Editing a nanobody against a bacterial DUF503 protein

The surface in question is a stretch of beta strands, with neighbouring loops and the edges of helices, on a bacterial DUF503 domain-containing protein. The binder is a nanobody, whose variable loops are CDR1, CDR2 and CDR3. All structures and binding effects here come from computation rather than measurement.

Target sequence: MHIAMLTITFSLPGCGSLKEKRQRMGGMHERFGRNPSVAVCESGEHNSHDASEWSFVVVAASRREVESLCSRIEDKIQSTVDARIISVTREFL

Starting nanobody: QVQLQESGGGVVGPGGSLRLACAFSGRTSGVQLIAWFRQTPGEERDFVAAIKLEGGATSYGDFVEGRFTITRDNAKNTVNLQMNFLKPEDTADYYCAAIAPDSGGRLYLYWGQGTQVTVSS

Computed backbone of the complex, before any changes:
Amino acid sequence: MHIAMLTITFSLPGCGSLKEKRQRMGGMHERFGRNPSVAVCESGEHNSHDASEWSFVVVAASRREVESLCSRIEDKIQSTVDARIISVTREFL
Amino acid sequence: QVQLQESGGGVVGPGGSLRLACAFSGRTSGVQLIAWFRQTPGEERDFVAAIKLEGGATSYGDFVEGRFTITRDNAKNTVNLQMNFLKPEDTADYYCAAIAPDSGGRLYLYWGQGTQVTVSS
């Protein structure tokens, strides 16, 4: 298996508007947009100001590399994103 | 909806070269990544190469060993796979895939129909 989907849902405590959410969640494409092994987009909660869902598709030469990339995405998000992670789901394709 | 059509497959002797093309059409503005996979009967699809459309960064499967090059034609919605020094074990159906969001923002994997590459002595 050389491809996986990673879906992360977020809570944004104290976020009062969609404009504020975009500011707090901005930079996801910039953080991951240059990685040749990763595609990223906001995949849900578009109309919620205090919740967000983002999906990543990861492609690599081996299952081990796919799993490693998924973990690095999760770690990078945990350390840099101004939101609380509620759930993380991995689906190997 | 993204539609993909592969071309350029055929029969070649060992050490030979082929150039595969993947033309993508439809809702192409959201395509983030184009990848090539290959499959032999009874096997899972193996990763060959990928290119990120923004910035052009590339990655390759380990078995490629520098023999293949993935490129994008910026004037066309086409991604090419140049295959050099072909070996019999490169014989497979080659598929391109596109990763893009649908209208609801969810990423989907769109596949082409495949093109056969046969390397025979």

Residues are numbered sequentially along each chain, not by an antibody scheme. Each step edits the template, meaning the best nanobody so far, and is compared with it. The starting design has no reliably modelled position on the target.

Step 1. Does I99P tend to improve or spoil binding to the target?

Result: It is predicted to do neither. Proline replaces a branched hydrocarbon side chain in CDR3 and restricts the backbone. Neither version settles convincingly on the target, so the tie says little about what this position needs. The template keeps I99.

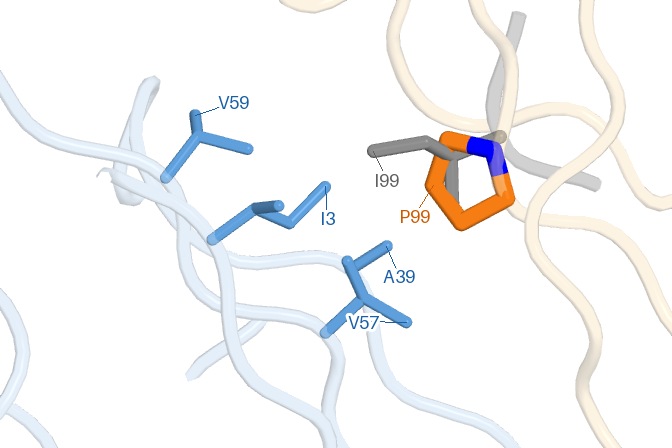
I99P near target I3, A39, V57 and V59, with the old side chain in gray, the new one in orange and target residues in blue. Each close-up shows one of several predicted models, with close polar atoms joined by dashes; the text follows the consensus of the predictions, so the two can differ.

Step 2. Does binding get worse or better with R106G/L107I?

Result: Worse, according to the prediction. These CDR3 edits remove a positive side chain and move a neighbour's branch point closer to the backbone. With both versions uncertainly placed, no contacts explain the decline, and neither edit is kept.

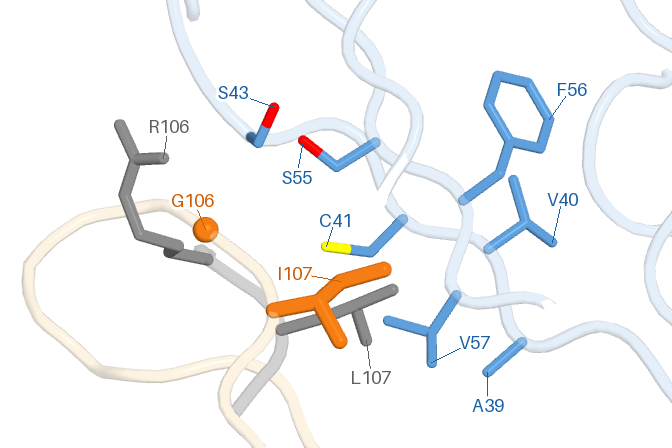
R106G/L107I near target A39, V40, C41, S43 and V57.

Step 3. Which label fits G55Y: beneficial, detrimental or neutral?

Result: Beneficial, by a large predicted margin. The nanobody now takes up a well-defined position, with Y55 in CDR2 lying against target loop residues G33 and R34. Glycine has no side chain to offer, whereas a flat ring can cover the exposed backbone of a glycine and the hydrocarbon stem of an arginine. That added surface plausibly anchors the complex. G55Y enters the template.

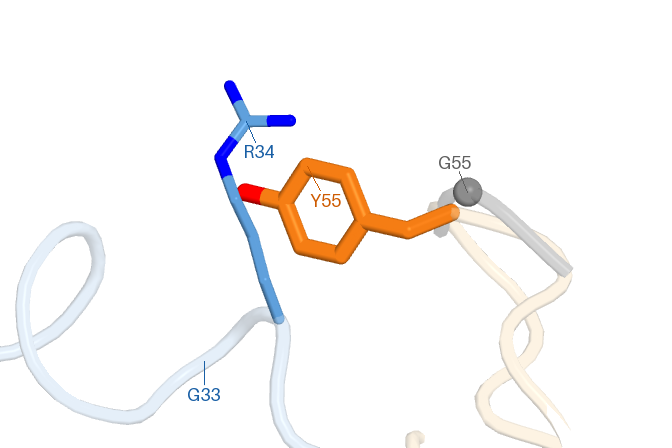
G55Y beside target G33 and R34.

Step 4. Briefly, what does R106L/L109K do to binding?

Result: It sharply impairs predicted binding. In the template's CDR3, R106 only grazes target S43, while L109 rests against target I3. The variant can no longer be placed with confidence. Putting a charged lysine beside the nonpolar I3 is a likely cause, although the loss of arginine may also matter. Both edits are dropped.

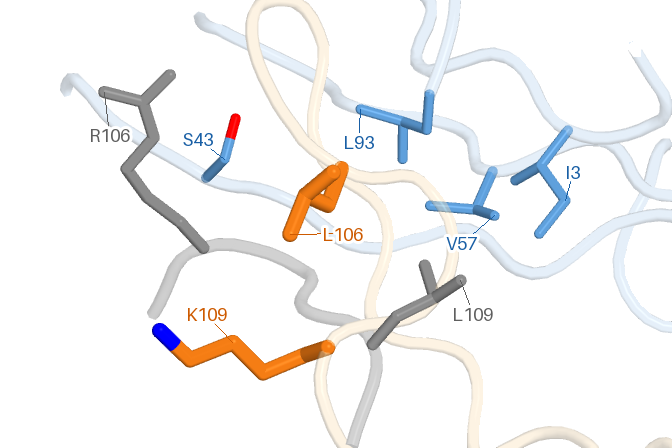
R106L/L109K laid onto the earlier design's pose, near target I3, S43, V57 and L93.

Step 5. What does I99E do to affinity for the target?

Result: It greatly lowers the predicted affinity. Binder I99 sits against A39 and V57, nonpolar residues on the target's strands, and with glutamate the docking becomes uncertain. A carboxylate here would probably have to shed water without finding a compensating partner. I99 stays.

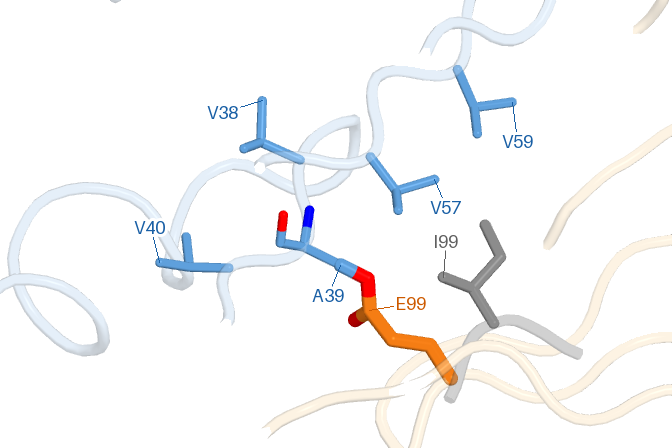
I99E near target V38, A39, V40, V57 and V59.

Step 6. Relative to the template, is G104D/L107T a tighter or a looser binder?

Result: Much looser, in the model. In CDR3, G104 merely brushes target S43, but L107 spreads across target M5, A39, V40, C41, S55, F56 and V57. The variant has no dependable placement. Threonine is smaller and more polar than leucine, so it probably covers this largely hydrophobic patch poorly. Aspartate also adds charge and limits backbone freedom, and the two effects cannot be separated. The template is unchanged.

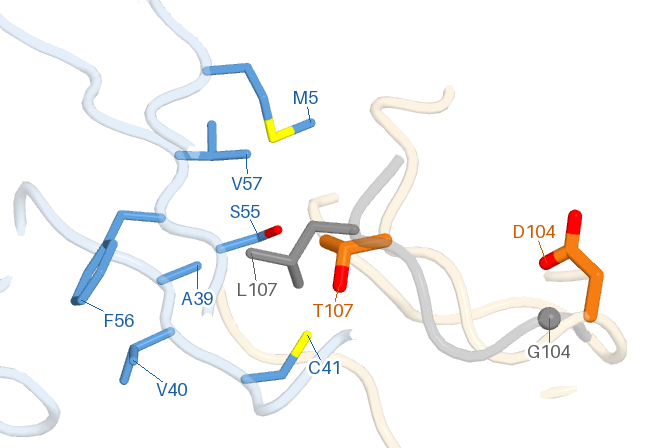
G104D/L107T laid onto the earlier design's pose, near target M5, A39, C41, S55 and V57.

Step 7. Would Q32F tend to improve or spoil binding?

Result: It is expected to spoil it badly. Q32 in CDR1 touches target A39 and hydrogen-bonds to the backbone of target V40. With phenylalanine, the model finds no convincing complex. The ring is bulkier and cannot reproduce the amide's hydrogen bond, and either difference could account for the loss. Q32 stays.

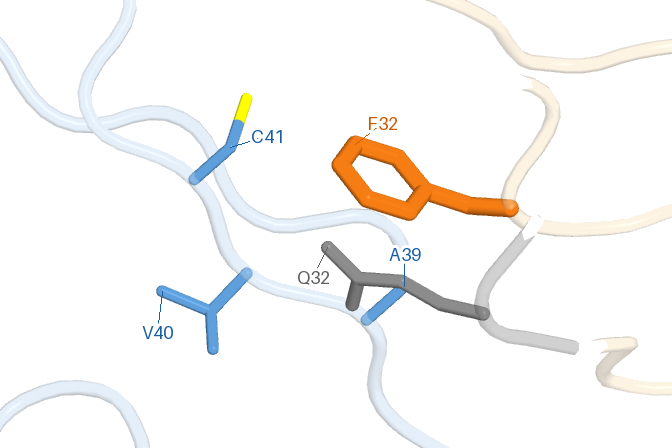
Q32F beside target A39, V40 and C41.

Step 8. Is binding worse or better with L107F?

Result: Far better, the prediction says. F107 keeps leucine's contacts with target A39, V40, C41, S55 and V57, while giving up M5 and F56. Elsewhere, binder F37 meets target H2 and binder G104 gains a backbone hydrogen bond to target H46. Binder K52 stops leaning on target G33, and binder I99 leaves target A39.

The gain therefore does not come from touching more residues at position 107. A broad, rigid ring may fit the strand surface better and reseat the surrounding nanobody. L107F joins G55Y in the template.

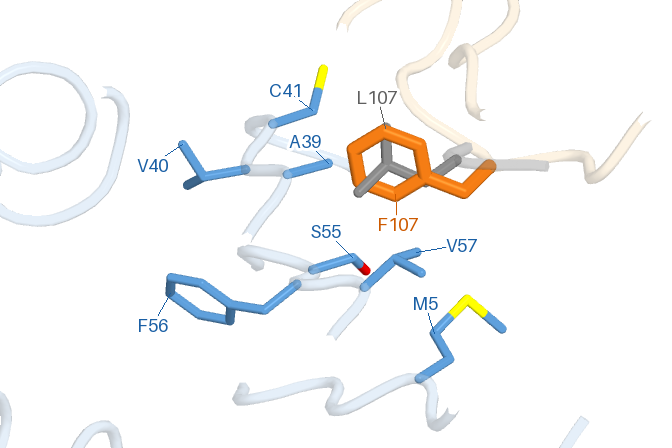
L107F among target M5, A39, V40, C41, S55, F56 and V57.

Step 9. Is Q32I/A57M beneficial, detrimental or neutral?

Result: Strongly detrimental, as computed. I32 still touches target A39 but loses the hydrogen bond to V40. In CDR2, M57 meets target P36 just as alanine does. The wider interface shifts: binder L33, F37 and Y55 lose target A39, H2 and R34 respectively. Binder K52 gains contact with target P36 and a hydrogen bond to the N35 backbone, and binder R106 forms a salt bridge with target E53, but these do not compensate.

Taken with Q32F, this suggests that the glutamine's hydrogen bond matters, though A57M is not tested alone. Neither edit is kept.

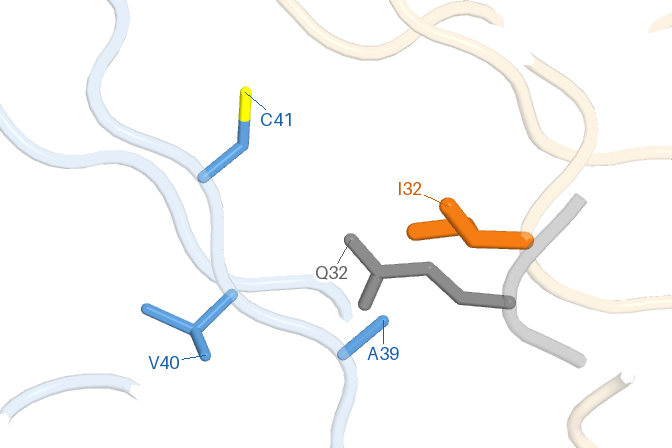
Q32I beside target A39, V40 and C41.

Step 10. In short, how does A57P affect binding?

Result: It has almost no predicted effect. Proline preserves alanine's contact with target P36, and binder K52 regains its contact with target G33. This part of CDR2 apparently accepts a constrained backbone without profiting from it. The template keeps A57.

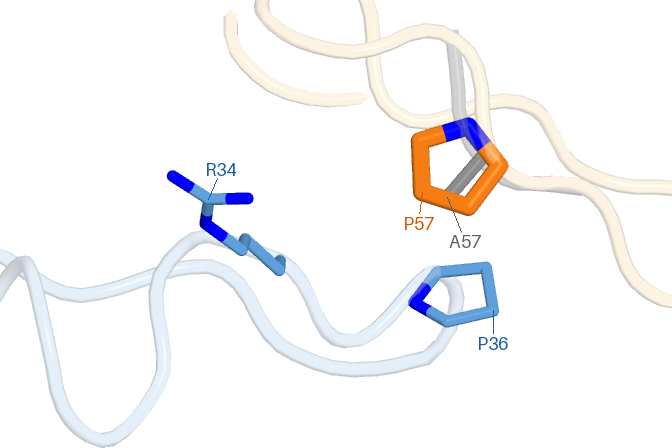
A57P near target R34 and P36.

Step 11. What happens to affinity with A57L?

Result: The predicted affinity is about the same. The longer leucine reaches target R34 as well as P36, while binder framework residue R45 loses its backbone hydrogen bond to target H2. Extra contact with this target loop brings no net gain, so A57 stays.

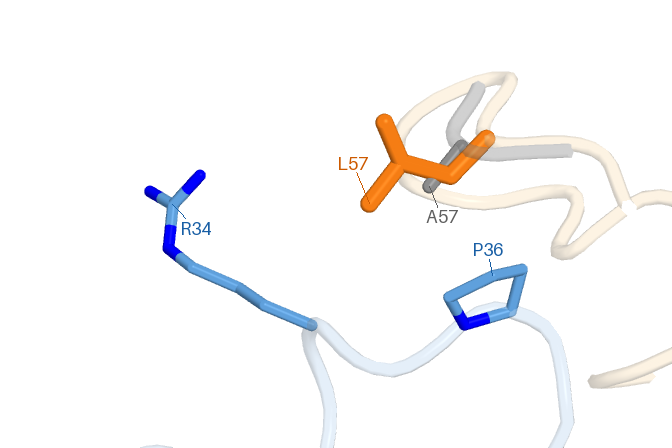
A57L beside target R34 and P36.

Step 12. Does L33I/G104L bind more tightly or more loosely than the template?

Result: More tightly, by prediction. In CDR1, L33 touches only target A39, whereas I33 also reaches V38. In CDR3, L104 retains glycine's backbone hydrogen bond to target H46 and gains no evident side-chain contact. Isoleucine's branching may suit the target strand better, but because the edits arrive together, neither can take the credit. Both enter the template.

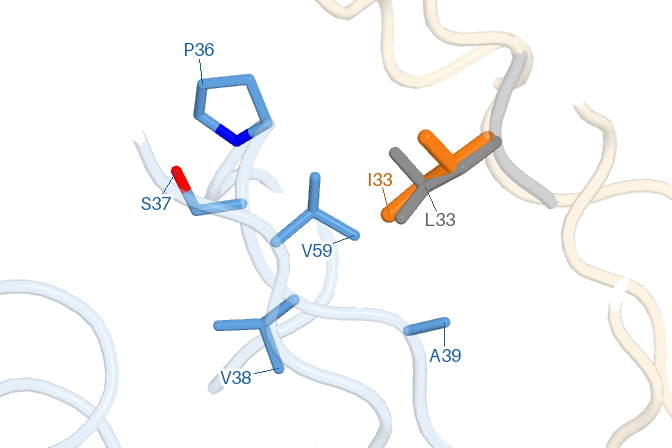
L33I near target P36, S37, V38, A39 and V59.

Step 13. On this updated template, does A57L tend to improve or spoil binding?

Result: It seems to do neither in the prediction. Leucine again adds target R34 to the existing P36 contact, this time with no loss elsewhere. The repeated tie suggests that extra bulk at position 57 is tolerated but adds little. The edit is set aside.

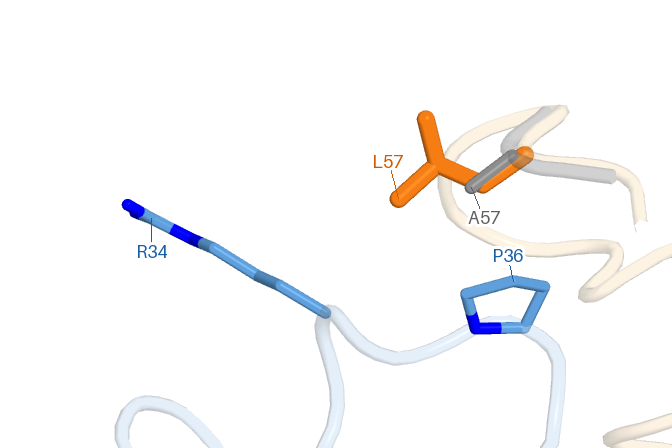
A57L on the updated template, beside target R34 and P36.

Step 14. Does I99V make binding worse or better?

Result: Most likely neither, as modelled. I99 now rests on target V57, and valine keeps that contact. Both side chains are nonpolar and branch next to the backbone, so isoleucine's extra carbon appears dispensable. The template retains I99.

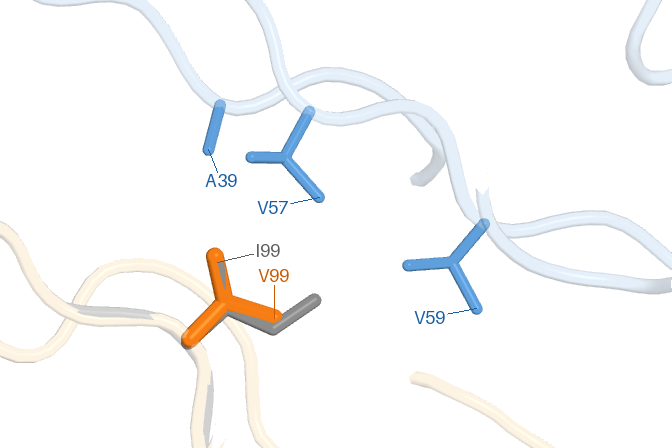
I99V near target A39, V57 and V59.

Step 15. On the current template, which label fits I99P: beneficial, detrimental or neutral?

Result: Detrimental, with a large predicted loss. Isoleucine contacts target V57, but the proline variant has no trustworthy docking position. Since valine is tolerated, smaller size alone is an unlikely explanation. Proline also removes the backbone NH and may distort CDR3. The tie in step 1 probably arises because that template has no settled interface to lose. I99 stays.

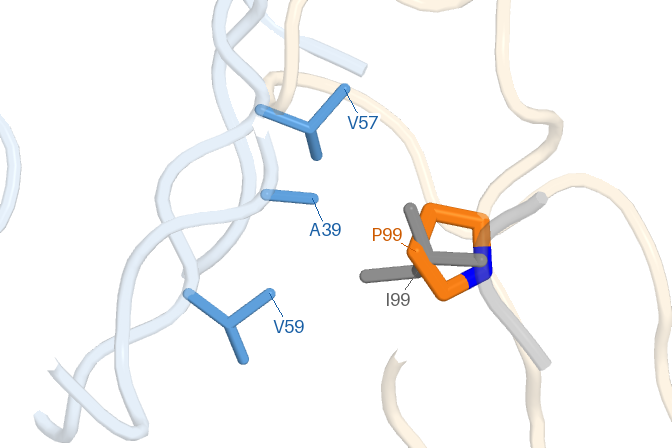
I99P laid onto the earlier design's pose, near target A39, V57 and V59.

Step 16. Briefly, what does I33V mean for binding?

Result: It severely impairs modelled binding. I33 reaches target V38 and A39, while the shorter valine loses V38 and only skims A39. Binder F37 also leaves target H2, although binder F107 picks up target F56. The same trimming that is harmless at position 99 is costly here. Since leucine also supports a stable placement, position 33 seems to need enough length to reach the strand. I33 is retained.

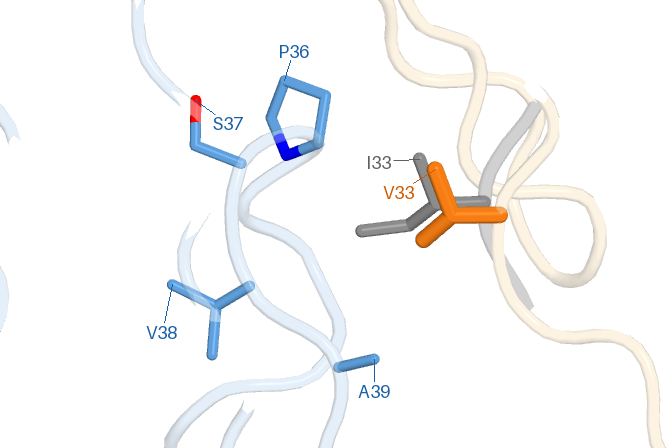
I33V near target P36, S37, V38 and A39.

Step 17. What does K52W do to affinity?

Result: It lowers the computed affinity steeply. K52 in CDR2 hydrogen-bonds to the backbones of target G33 and V38 and lies along P36. With tryptophan, the complex becomes uncertain. Lysine's slender chain can deliver an amino group to backbone carbonyls, an arrangement that a bulky, rigid ring probably cannot copy. K52 stays.

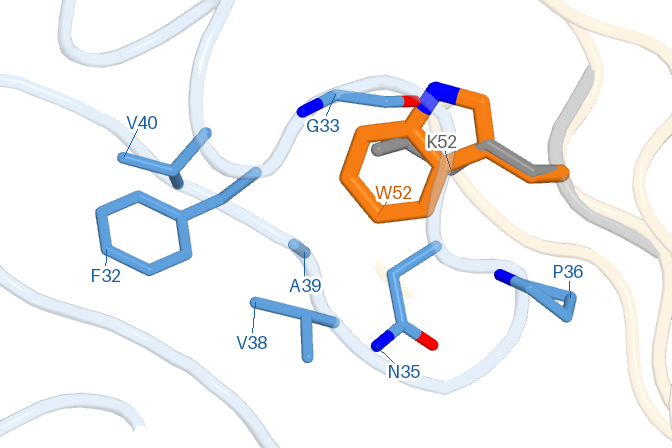
K52W laid onto the earlier design's pose, near target G33, N35, P36 and V38.

The best design overall is the template from step 12, carrying L33I/G55Y/G104L/L107F. It is predicted to bind far better than the start, and its interface is modelled with confidence.

Final nanobody: QVQLQESGGGVVGPGGSLRLACAFSGRTSGVQIIAWFRQTPGEERDFVAAIKLEYGATSYGDFVEGRFTITRDNAKNTVNLQMNFLKPEDTADYYCAAIAPDSLGRFYLYWGQGTQVTVSS

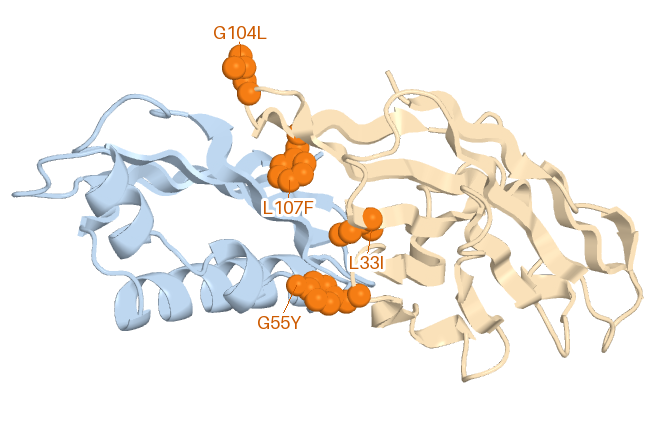
The whole final complex, with the target in pale blue, the binder in pale orange and side chains that differ from the start as orange spheres.

For this target, the predictions favor nonpolar cover over the strands. Binder position 107 does best with phenylalanine over target A39, V40, C41, S55 and V57. Position 99 takes isoleucine or valine against target V57, and position 33 needs more reach than valine, with isoleucine meeting target V38 and A39. Binder L109 against target I3, and framework F37 and F47 around target H2, extend this cover, though their individual contributions are untested.

At the target's G33 to P36 loop, the predictions favor tyrosine at binder position 55, while position 57 accepts alanine, proline or leucine about equally. They also favor keeping binder Q32 and K52, whose polar tips hydrogen-bond to the target backbone. The changes to avoid are hydrophobic replacements for those two residues, glutamate or proline at 99 and valine at 33. Less certainly, because they appear only in paired edits, threonine or isoleucine at 107 and lysine at 109 also look unfavorable.